# Nanobody mutations against a Bacteroidales acyl-CoA thioesterase

The target is an acyl-CoA thioesterase from Bacteroidales, or possibly one domain of it. The site spans several β-strands, nearby loops and the N-terminal segment.

Target sequence: MEEIVFHHTLPIQLRFNDVDKFGHVNNTVYFSFYDLGKTEYFASVCPGVDWEKIGIVVVHIEADFVKQIFASDHIAVQTAVSKIGTKSFHLIQRVIDTETNEVKCICKSVMG

Starting nanobody (VHH): QVKLEESGGGLVQAGGSLRLSCAASGSTSSIFDMGWFRQAPGKEREFVADISMRGGNTYYADSVKGRFTIYRDNYKNTVYLQMNSLKPEDTAVYYCNAEDVYRAIIYWGQGTQVTVSS

Computed backbone of the complex, before any changes:
Amino acid sequence: MEEIVFHHTLPIQLRFNDVDKFGHVNNTVYFSFYDLGKTEYFASVCPGVDWEKIGIVVVHIEADFVKQIFASDHIAVQTAVSKIGTKSFHLIQRVIDTETNEVKCICKSVMG
Amino acid sequence: QVKLEESGGGLVQAGGSLRLSCAASGSTSSIFDMGWFRQAPGKEREFVADISMRGGNTYYADSVKGRFTIYRDNYKNTVYLQMNSLKPEDTAVYYCNAEDVYRAIIYWGQGTQVTVSS
Repeated sequence: MEEIVFHHTLPIQLRFNDVDKFGHVNNTVYFSFYDLGKTEYFASVCPGVDWEKIGIVVVHIEADFVKQIFASDHIAVQTAVSKIGTKSFHLIQRVIDTETNEVKCICKSVMG
Repeated sequence: QVKLEESGGGLVQAGGSLRLSCAASGSTSSIFDMGWFRQAPGKEREFVADISMRGGNTYYADSVKGRFTIYRDNYKNTVYLQMNSLKPEDTAVYYCNAEDVYRAIIYWGQGTQVTVSS
């Protein structure tokens, strides 16, 4: 077996509008966390590349909502490449509680 | 721990077919996807196909698209790779893998040899 080493970790600062009226981070906001994680990872491994001009986009995304995220949580997004194809690659991401290491959600994206 | 057992490799003539199997056993509930890589002599291991254990979506390398089909057993953590129209360039050791994103672990099988004679 092989441990996945996440190539990039981005601490997330929760904002007032990230939390719904029930005190939980809105499920749609999780996808913005994934997007921030992707953007920062790409910037770190390929500085100076204009990814918009290259035309790489998310083609497919699957996610599991493991535990709720509350406004008081300290969280980060971890990102790794899991598979590299000819004209596509797969990313795996986790949102973790940085104090407990509890996994809050997981995501797999196909980039193409 | 997850254990992957591959089977179905062998020698086949060009144009022929083989079916590979990969059975996952152990703590399999958090496996997110399963798939196949291959490694030919003197080359780097390359992606072949995978299938999501959530939604069943499949992805293929361009070199095998239209010839290979990955599918899963609905009730077990077993995936199959149906390989049709085999070519000599498909000769490689085929490795099954399983990704457990929750645990941050990739499991690999021991590999099964596929040899396609011209």

All structures here are computed, and so are the effects on binding, none of which has been tested experimentally. Numbering runs sequentially along each chain and follows no antibody scheme.

In the starting model, the binder's CDR1 and CDR2 lie across the strands that carry target H60, E62, D64, K83, H90 and K108. CDR3 reaches target I92, R94 and I106, then runs beside the N-terminus. Each design is made from, and compared with, the best one so far, called the working design.

## CDR2 and CDR3

Design 1. If D50S+R54L+G55V+Y102W is applied to the binder, binding is predicted to go down. Binder D50 forms salt bridges with target K83 and K108 and a hydrogen bond to H90, whereas serine only rests against K83. R54L removes another salt bridge, to target D64.

In exchange, binder V55 meets target E62, the larger ring of W102 reaches target I106, and binder D62 engages target T86 and K87. The lost charge pairs plausibly outweigh these gains, though no mutation is tested alone. The starting sequence remains the working design.

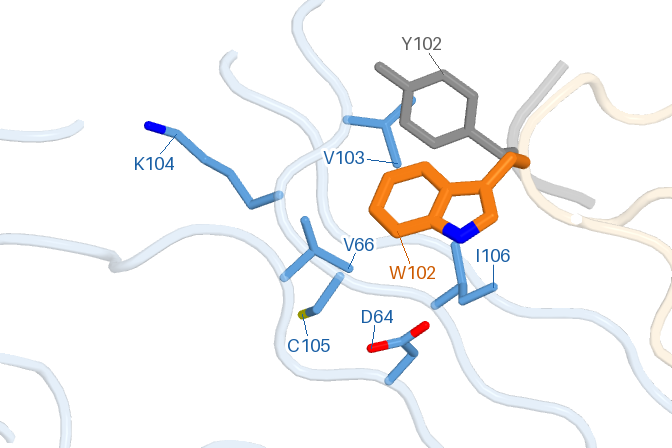
Y102W near target V66, V103 and I106, with the old side chain in gray, the new one in orange and target residues in blue. These views use one predicted model apiece and draw its polar contacts as dashes; the text follows the consensus of the predictions, so the two can differ.

Design 2. The computed change in binding for S52T+I105D+I106G is a large decrease. In the working design, binder S52 hydrogen-bonds to target E62, while binder I105 and I106 lie against target M1 and I4, respectively. The variant cannot be placed reliably on the target, so its contacts are unknown. A carboxylate beside the nonpolar methionine may be costly, but this design cannot separate the mutations. The set is discarded.

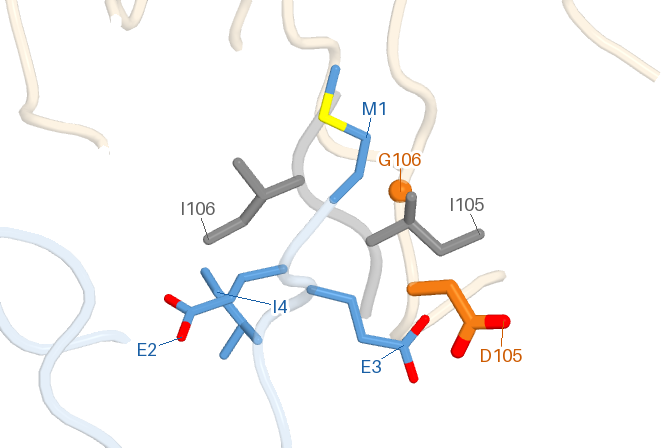
I105D and I106G beside target M1, E2, E3 and I4.

Design 3. Predicted binding, given R103K, stays about level. Binder R103 only grazes target R94, and lysine does the same. The swap preserves the positive charge at a position with little part in the interface, and it is not carried forward.

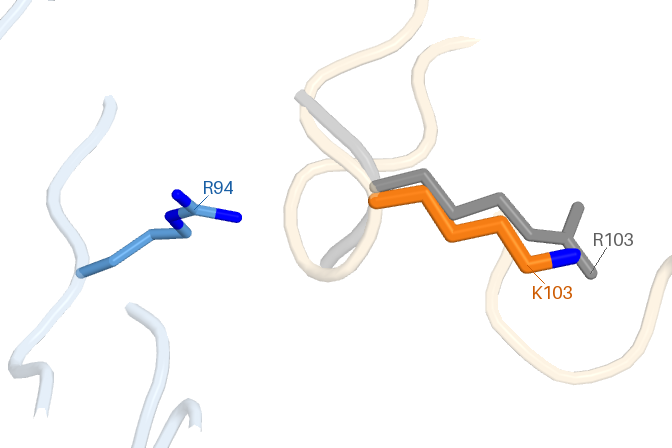
R103K with target R94.

Design 4. In the R103I variant, modeled recognition of the target is about equal to that of the working design. Isoleucine also makes only glancing contact with target R94, while neighboring binder Y102 gains contact with target I106. Since basic and nonpolar side chains fare alike, the charge at binder position 103 seems to matter little. R103 stays.

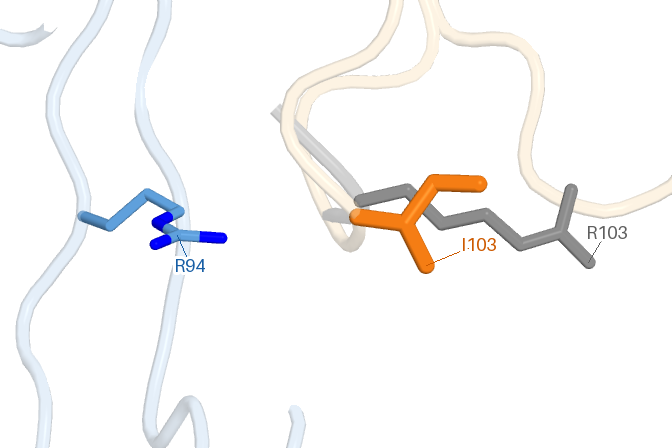
R103I with target R94.

## Across the target's strands

Design 5. With S52T applied, binding is expected to go up. Threonine keeps the hydrogen bond that serine makes to target E62 and also packs against that residue. Nearby, binder Y59 gains a hydrogen bond to target H60 and contact with K108, while binder E99 loses its salt bridge to that lysine.

The likely benefit is that threonine's extra methyl group fills a little space without giving up the hydroxyl. S52T enters the working design. Its gain in isolation also points to the CDR3 mutations as the trouble in design 2.

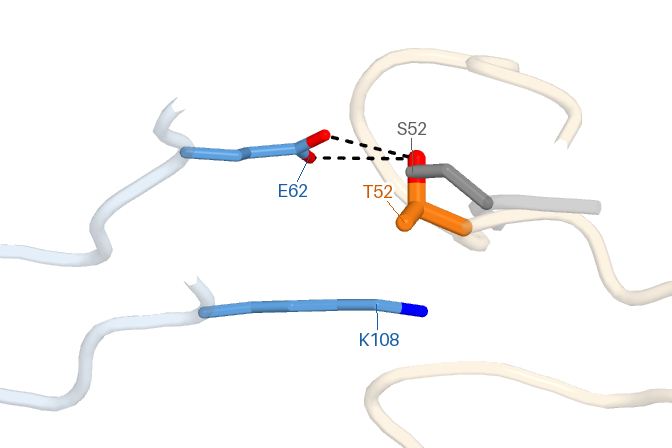
S52T with target E62 and K108.

Design 6. For F32L+N57S+Y59D+A104G, the predicted change in binding is a decrease. The ring of binder F32 spans target E62, D64, I106 and K108, of which leucine reaches only I106. Binder Y59 covers target H60, H90, K108 and V110. Aspartate keeps only H90 from that set, although it hydrogen-bonds to both this histidine and target S88.

Binder S57 touches target H60 but lacks the asparagine's hydrogen bonds, and G104 preserves the backbone bond to target I4. Losing two broad aromatic surfaces is a reasonable explanation, with new polar contacts apparently unable to compensate. The working design is unchanged.

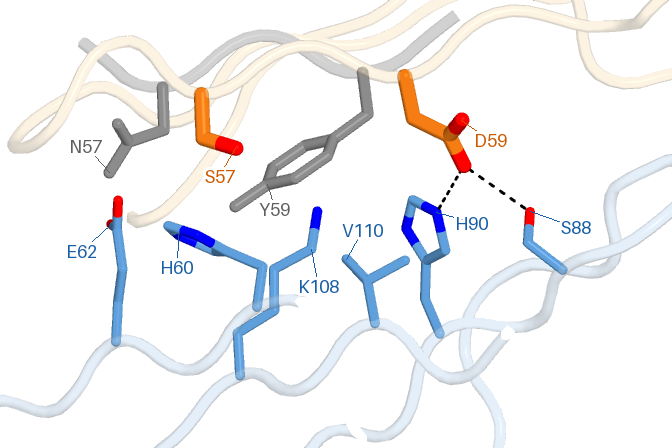
Y59D and N57S among target H60, E62, S88, H90, K108 and V110.

Design 7. Given R54K+N57A+Y59H+E99I, computed binding rises. Binder K54 preserves the salt bridge to target D64. Binder A57 gives up hydrogen bonds to target H60 and E62 and simply sits against H60. The ring of binder H59 still covers target H60, H90 and V110, without the tyrosine's hydrogen bond or its contact with K108. In CDR3, I99 trades a salt bridge with target K83 for packing against it.

Elsewhere, binder D50 regains its hydrogen bond to target H90, while binder F32 and V101 lose touch with target D64 and R94, respectively. These contacts do not clearly explain the gain, though nonpolar side chains at binder positions 57 and 99 may be cheaper to remove from water. All four mutations are carried forward.

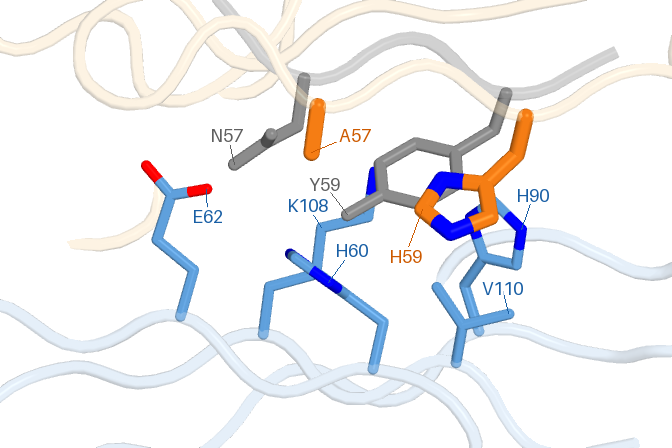
Y59H and N57A among target H60, E62, H90, K108 and V110.

## The tip of CDR3

Design 8. In the Y102P variant, predicted recognition is poorer than in the working design. Binder Y102 lays its ring against target V66 and V103, both in loops. Proline keeps the backbone hydrogen bond to target R94 and touches target I106, but reaches neither valine. Binder V101 gains contacts with target R94, and binder F32 shifts from target E62 to D64. The valine patch appears to need a larger side chain, and Y102 is retained.

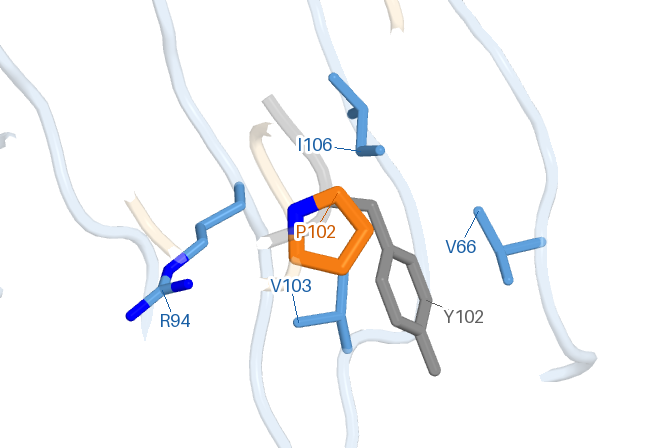
Y102P with target V66, R94, V103 and I106.

## The charged residues of the sheet

Design 9. If D50Y is introduced, binding is predicted to fall steeply. The binder's aspartate pairs with target K83 and K108 and hydrogen-bonds to H90. Tyrosine removes the charge and puts a bulky ring in the same space, and the model finds no dependable binding position. Lost charge pairing, crowding or both could be responsible. D50 stays.

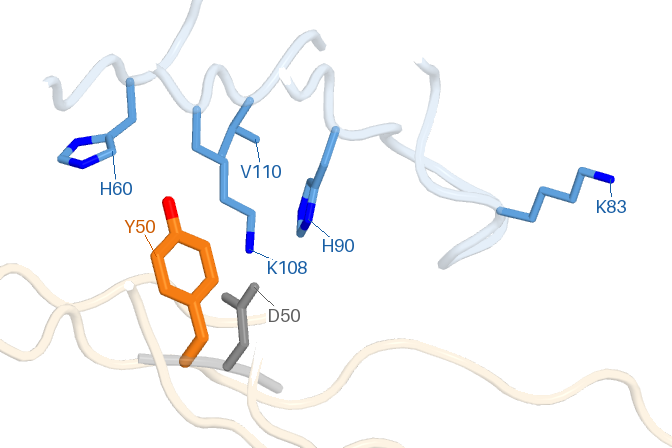
D50Y with target H60, K83, H90, K108 and V110.

Design 10. The modeled effect of F32W+K54T+G55S+Y107N on binding is a large decrease. Binder W32 keeps the phenylalanine's contacts and adds target C107, and binder S55 still hydrogen-bonds to target E62. However, K54T gives up the salt bridge to target D64 and makes no lasting contact in its place, while Y107N nearly loses hold of target M1. Binder A57 and I99 also come away from target H60 and K83.

The losses are spread across the interface and probably outweigh anything the larger ring adds. None of these mutations is kept.

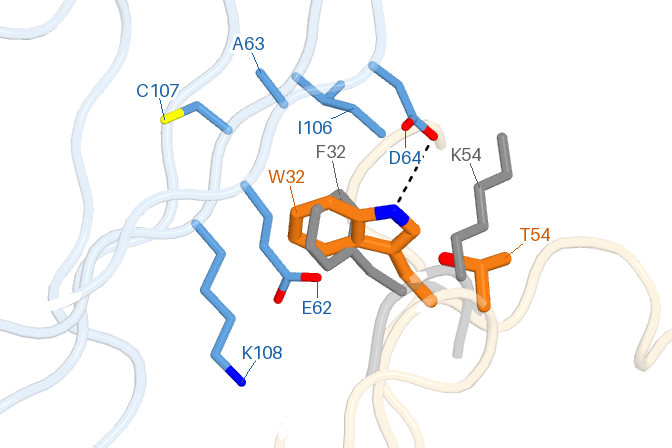
F32W and K54T near target E62, D64, I106, C107 and K108.

Design 11. Predicted binding, given D33N, drops sharply. Binder D33 forms salt bridges with target K83 and K108, the same lysines that binder D50 engages. With asparagine there is no trustworthy model of the complex. Because the amide is nearly the same size as the carboxylate, this result argues strongly that the negative charge itself matters. D33 is retained.

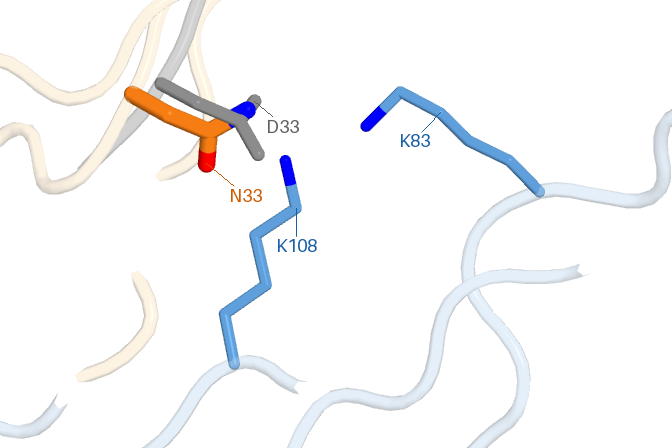
D33N with target K83 and K108.

## CDR3 along the target's N-terminus

Design 12. In the binder's I106L variant, computed recognition roughly matches that of the working design. Leucine keeps the backbone hydrogen bond to target E2 and the contact with I4, and adds packing against E2. A bond between two backbones needs no particular side chain, which may be why the swap is tolerated. The working design stays as it is.

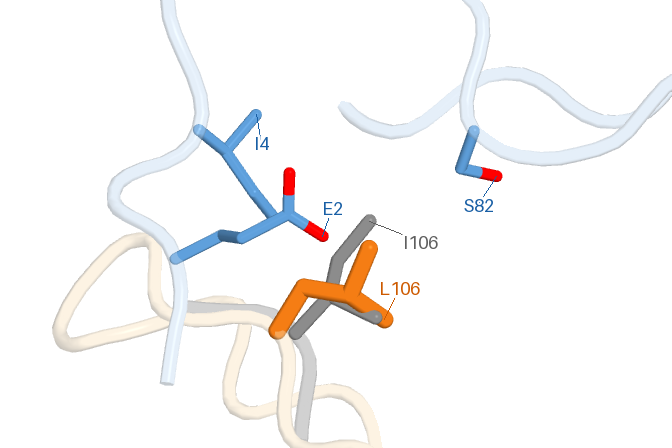
Binder I106L with target E2, I4 and S82.

Design 13. If K54L+R103M+I106S+Y107R is applied, binding is expected to go far down. In the working design, binder K54 pairs with target D64, binder R103 hardly participates, and binder I106 and Y107 cover target I4 and M1. The variant's placement is too uncertain to read contacts from.

As in design 10, the binder loses both the positive charge at 54 and the ring at 107. That makes them reasonable suspects, though neither is isolated. The set is dropped.

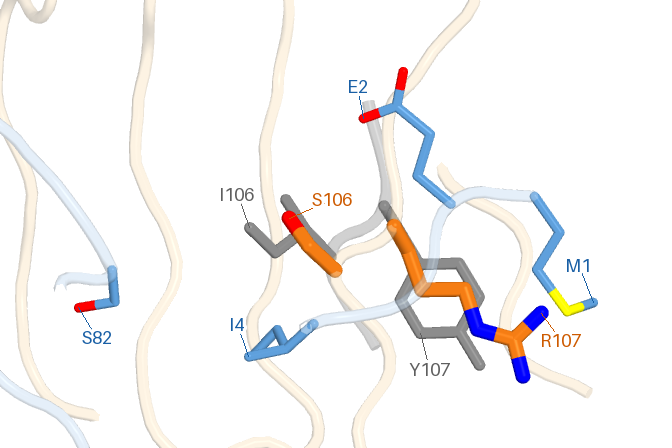
I106S and Y107R beside target M1, E2, I4 and S82.

Design 14. For H59Y+V101I+I106G, the computed change in binding is an increase. The restored tyrosine at binder position 59 covers target H60, H90 and V110, as histidine does. Binder I101, one carbon larger than valine, keeps contact with target I92 and I106 and extends to R94. Binder G106 loses the packing against target I4 but holds the backbone bond to E2, and binder I99 moves from target K83 to I4.

Fuller packing at 101 may supply the gain, with I99 covering for the missing side chain, but the credit cannot be divided. All three mutations join the working design. Glycine's acceptance here makes I105D the leading suspect in design 2, although that design also lacks I99.

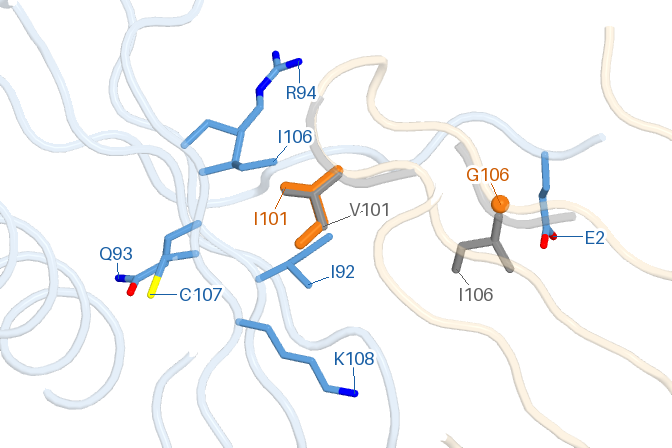
Binder V101I and I106G with target E2, I92, R94, I106 and K108.

## Around target K83, K108 and E62

Design 15. Given D50S+G55D+I99Q, modeled binding drops by a wide margin. No reliable complex emerges, so the reasoning rests on the earlier contacts. D50S removes a charge partner of target K83 and K108. G55D places an acid where the binder's backbone bonds to target E62, itself acidic, and I99Q puts a polar amide beside target I4. Each could contribute, and the result agrees with the other designs that replace binder D50. The working design stands.

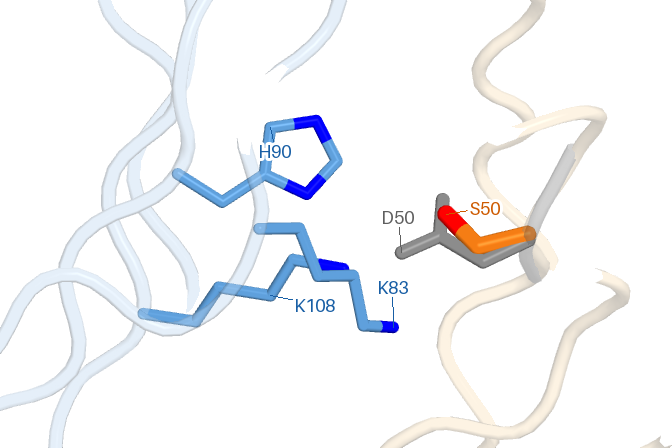
D50S, with the variant laid onto the earlier design's pose, near target K83, H90 and K108.

Design 16. In the D33E+T52Y+G106S variant, predicted recognition is far poorer than in the working design. Binder E33 still pairs with target K83 and K108, but its longer side chain brings negative charge close to target E62. Binder Y52 loses the threonine's hydrogen bond to target E62 and bonds to D64 instead. Binder S106 keeps the backbone bond to target E2 and touches I4.

Around them, binder D50 and G55 lose their hydrogen bonds to target H90 and E62, and binder A57 leaves target H60. Charge repulsion and a bulky ring displacing CDR2 are both plausible causes. These mutations are not adopted.

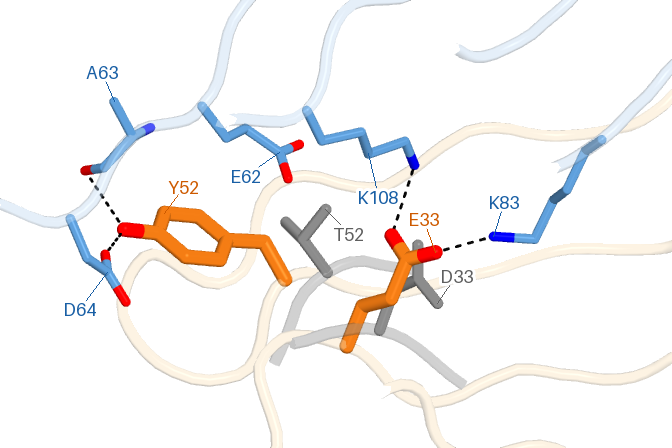
D33E and T52Y near target E62, D64, K83 and K108.

## The whole interface

The best design is design 14, which differs from the start by S52T+R54K+N57A+E99I+V101I+I106G. It is predicted to bind far better than the starting nanobody, and its interface is modeled with confidence.

Final sequence: QVKLEESGGGLVQAGGSLRLSCAASGSTSSIFDMGWFRQAPGKEREFVADITMKGGATYYADSVKGRFTIYRDNYKNTVYLQMNSLKPEDTAVYYCNAIDIYRAIGYWGQGTQVTVSS

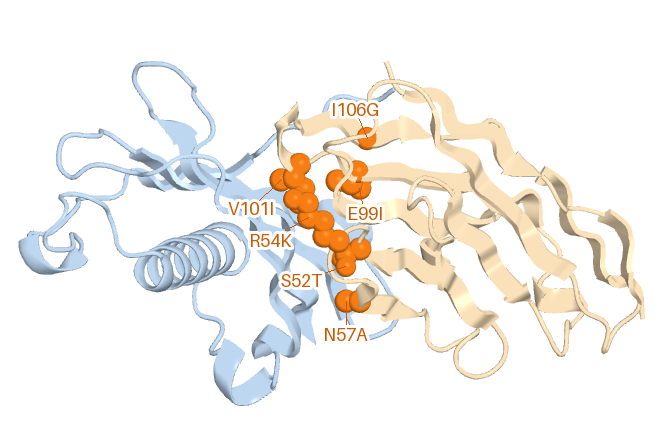
The final complex, with the target in pale blue, the binder in pale orange and side chains that differ from the start as orange spheres.

The predictions favor, above all, aspartates at binder positions 33 and 50, facing target K83 and K108. Beside them, position 52 does best with threonine, a small side chain that both hydrogen-bonds to target E62 and packs against it. Lysine or arginine at 54 complements target D64, although the evidence comes only from combined mutations.

Around this charged center, the models favor nonpolar cover. The clearest case is an aromatic ring at binder position 102, over target V66 and V103. The best design also has rings at 32 and 59 on the strands, isoleucines at 99 and 101, and I105 and Y107 against target M1, none of them tested alone. Binder positions 104 and 106 hold the target's N-terminal segment through backbone bonds, and 106 accepts leucine or, in the final context, glycine. Position 103 tolerates either a basic or a nonpolar side chain.

The predictions disfavor removing the charge at binder position 33 or 50 and replacing the ring at 102 with proline. With less certainty, they also argue against a longer acid at 33, a bulky ring at 52, a neutral residue at 54, and charged or strongly polar replacements beside target M1.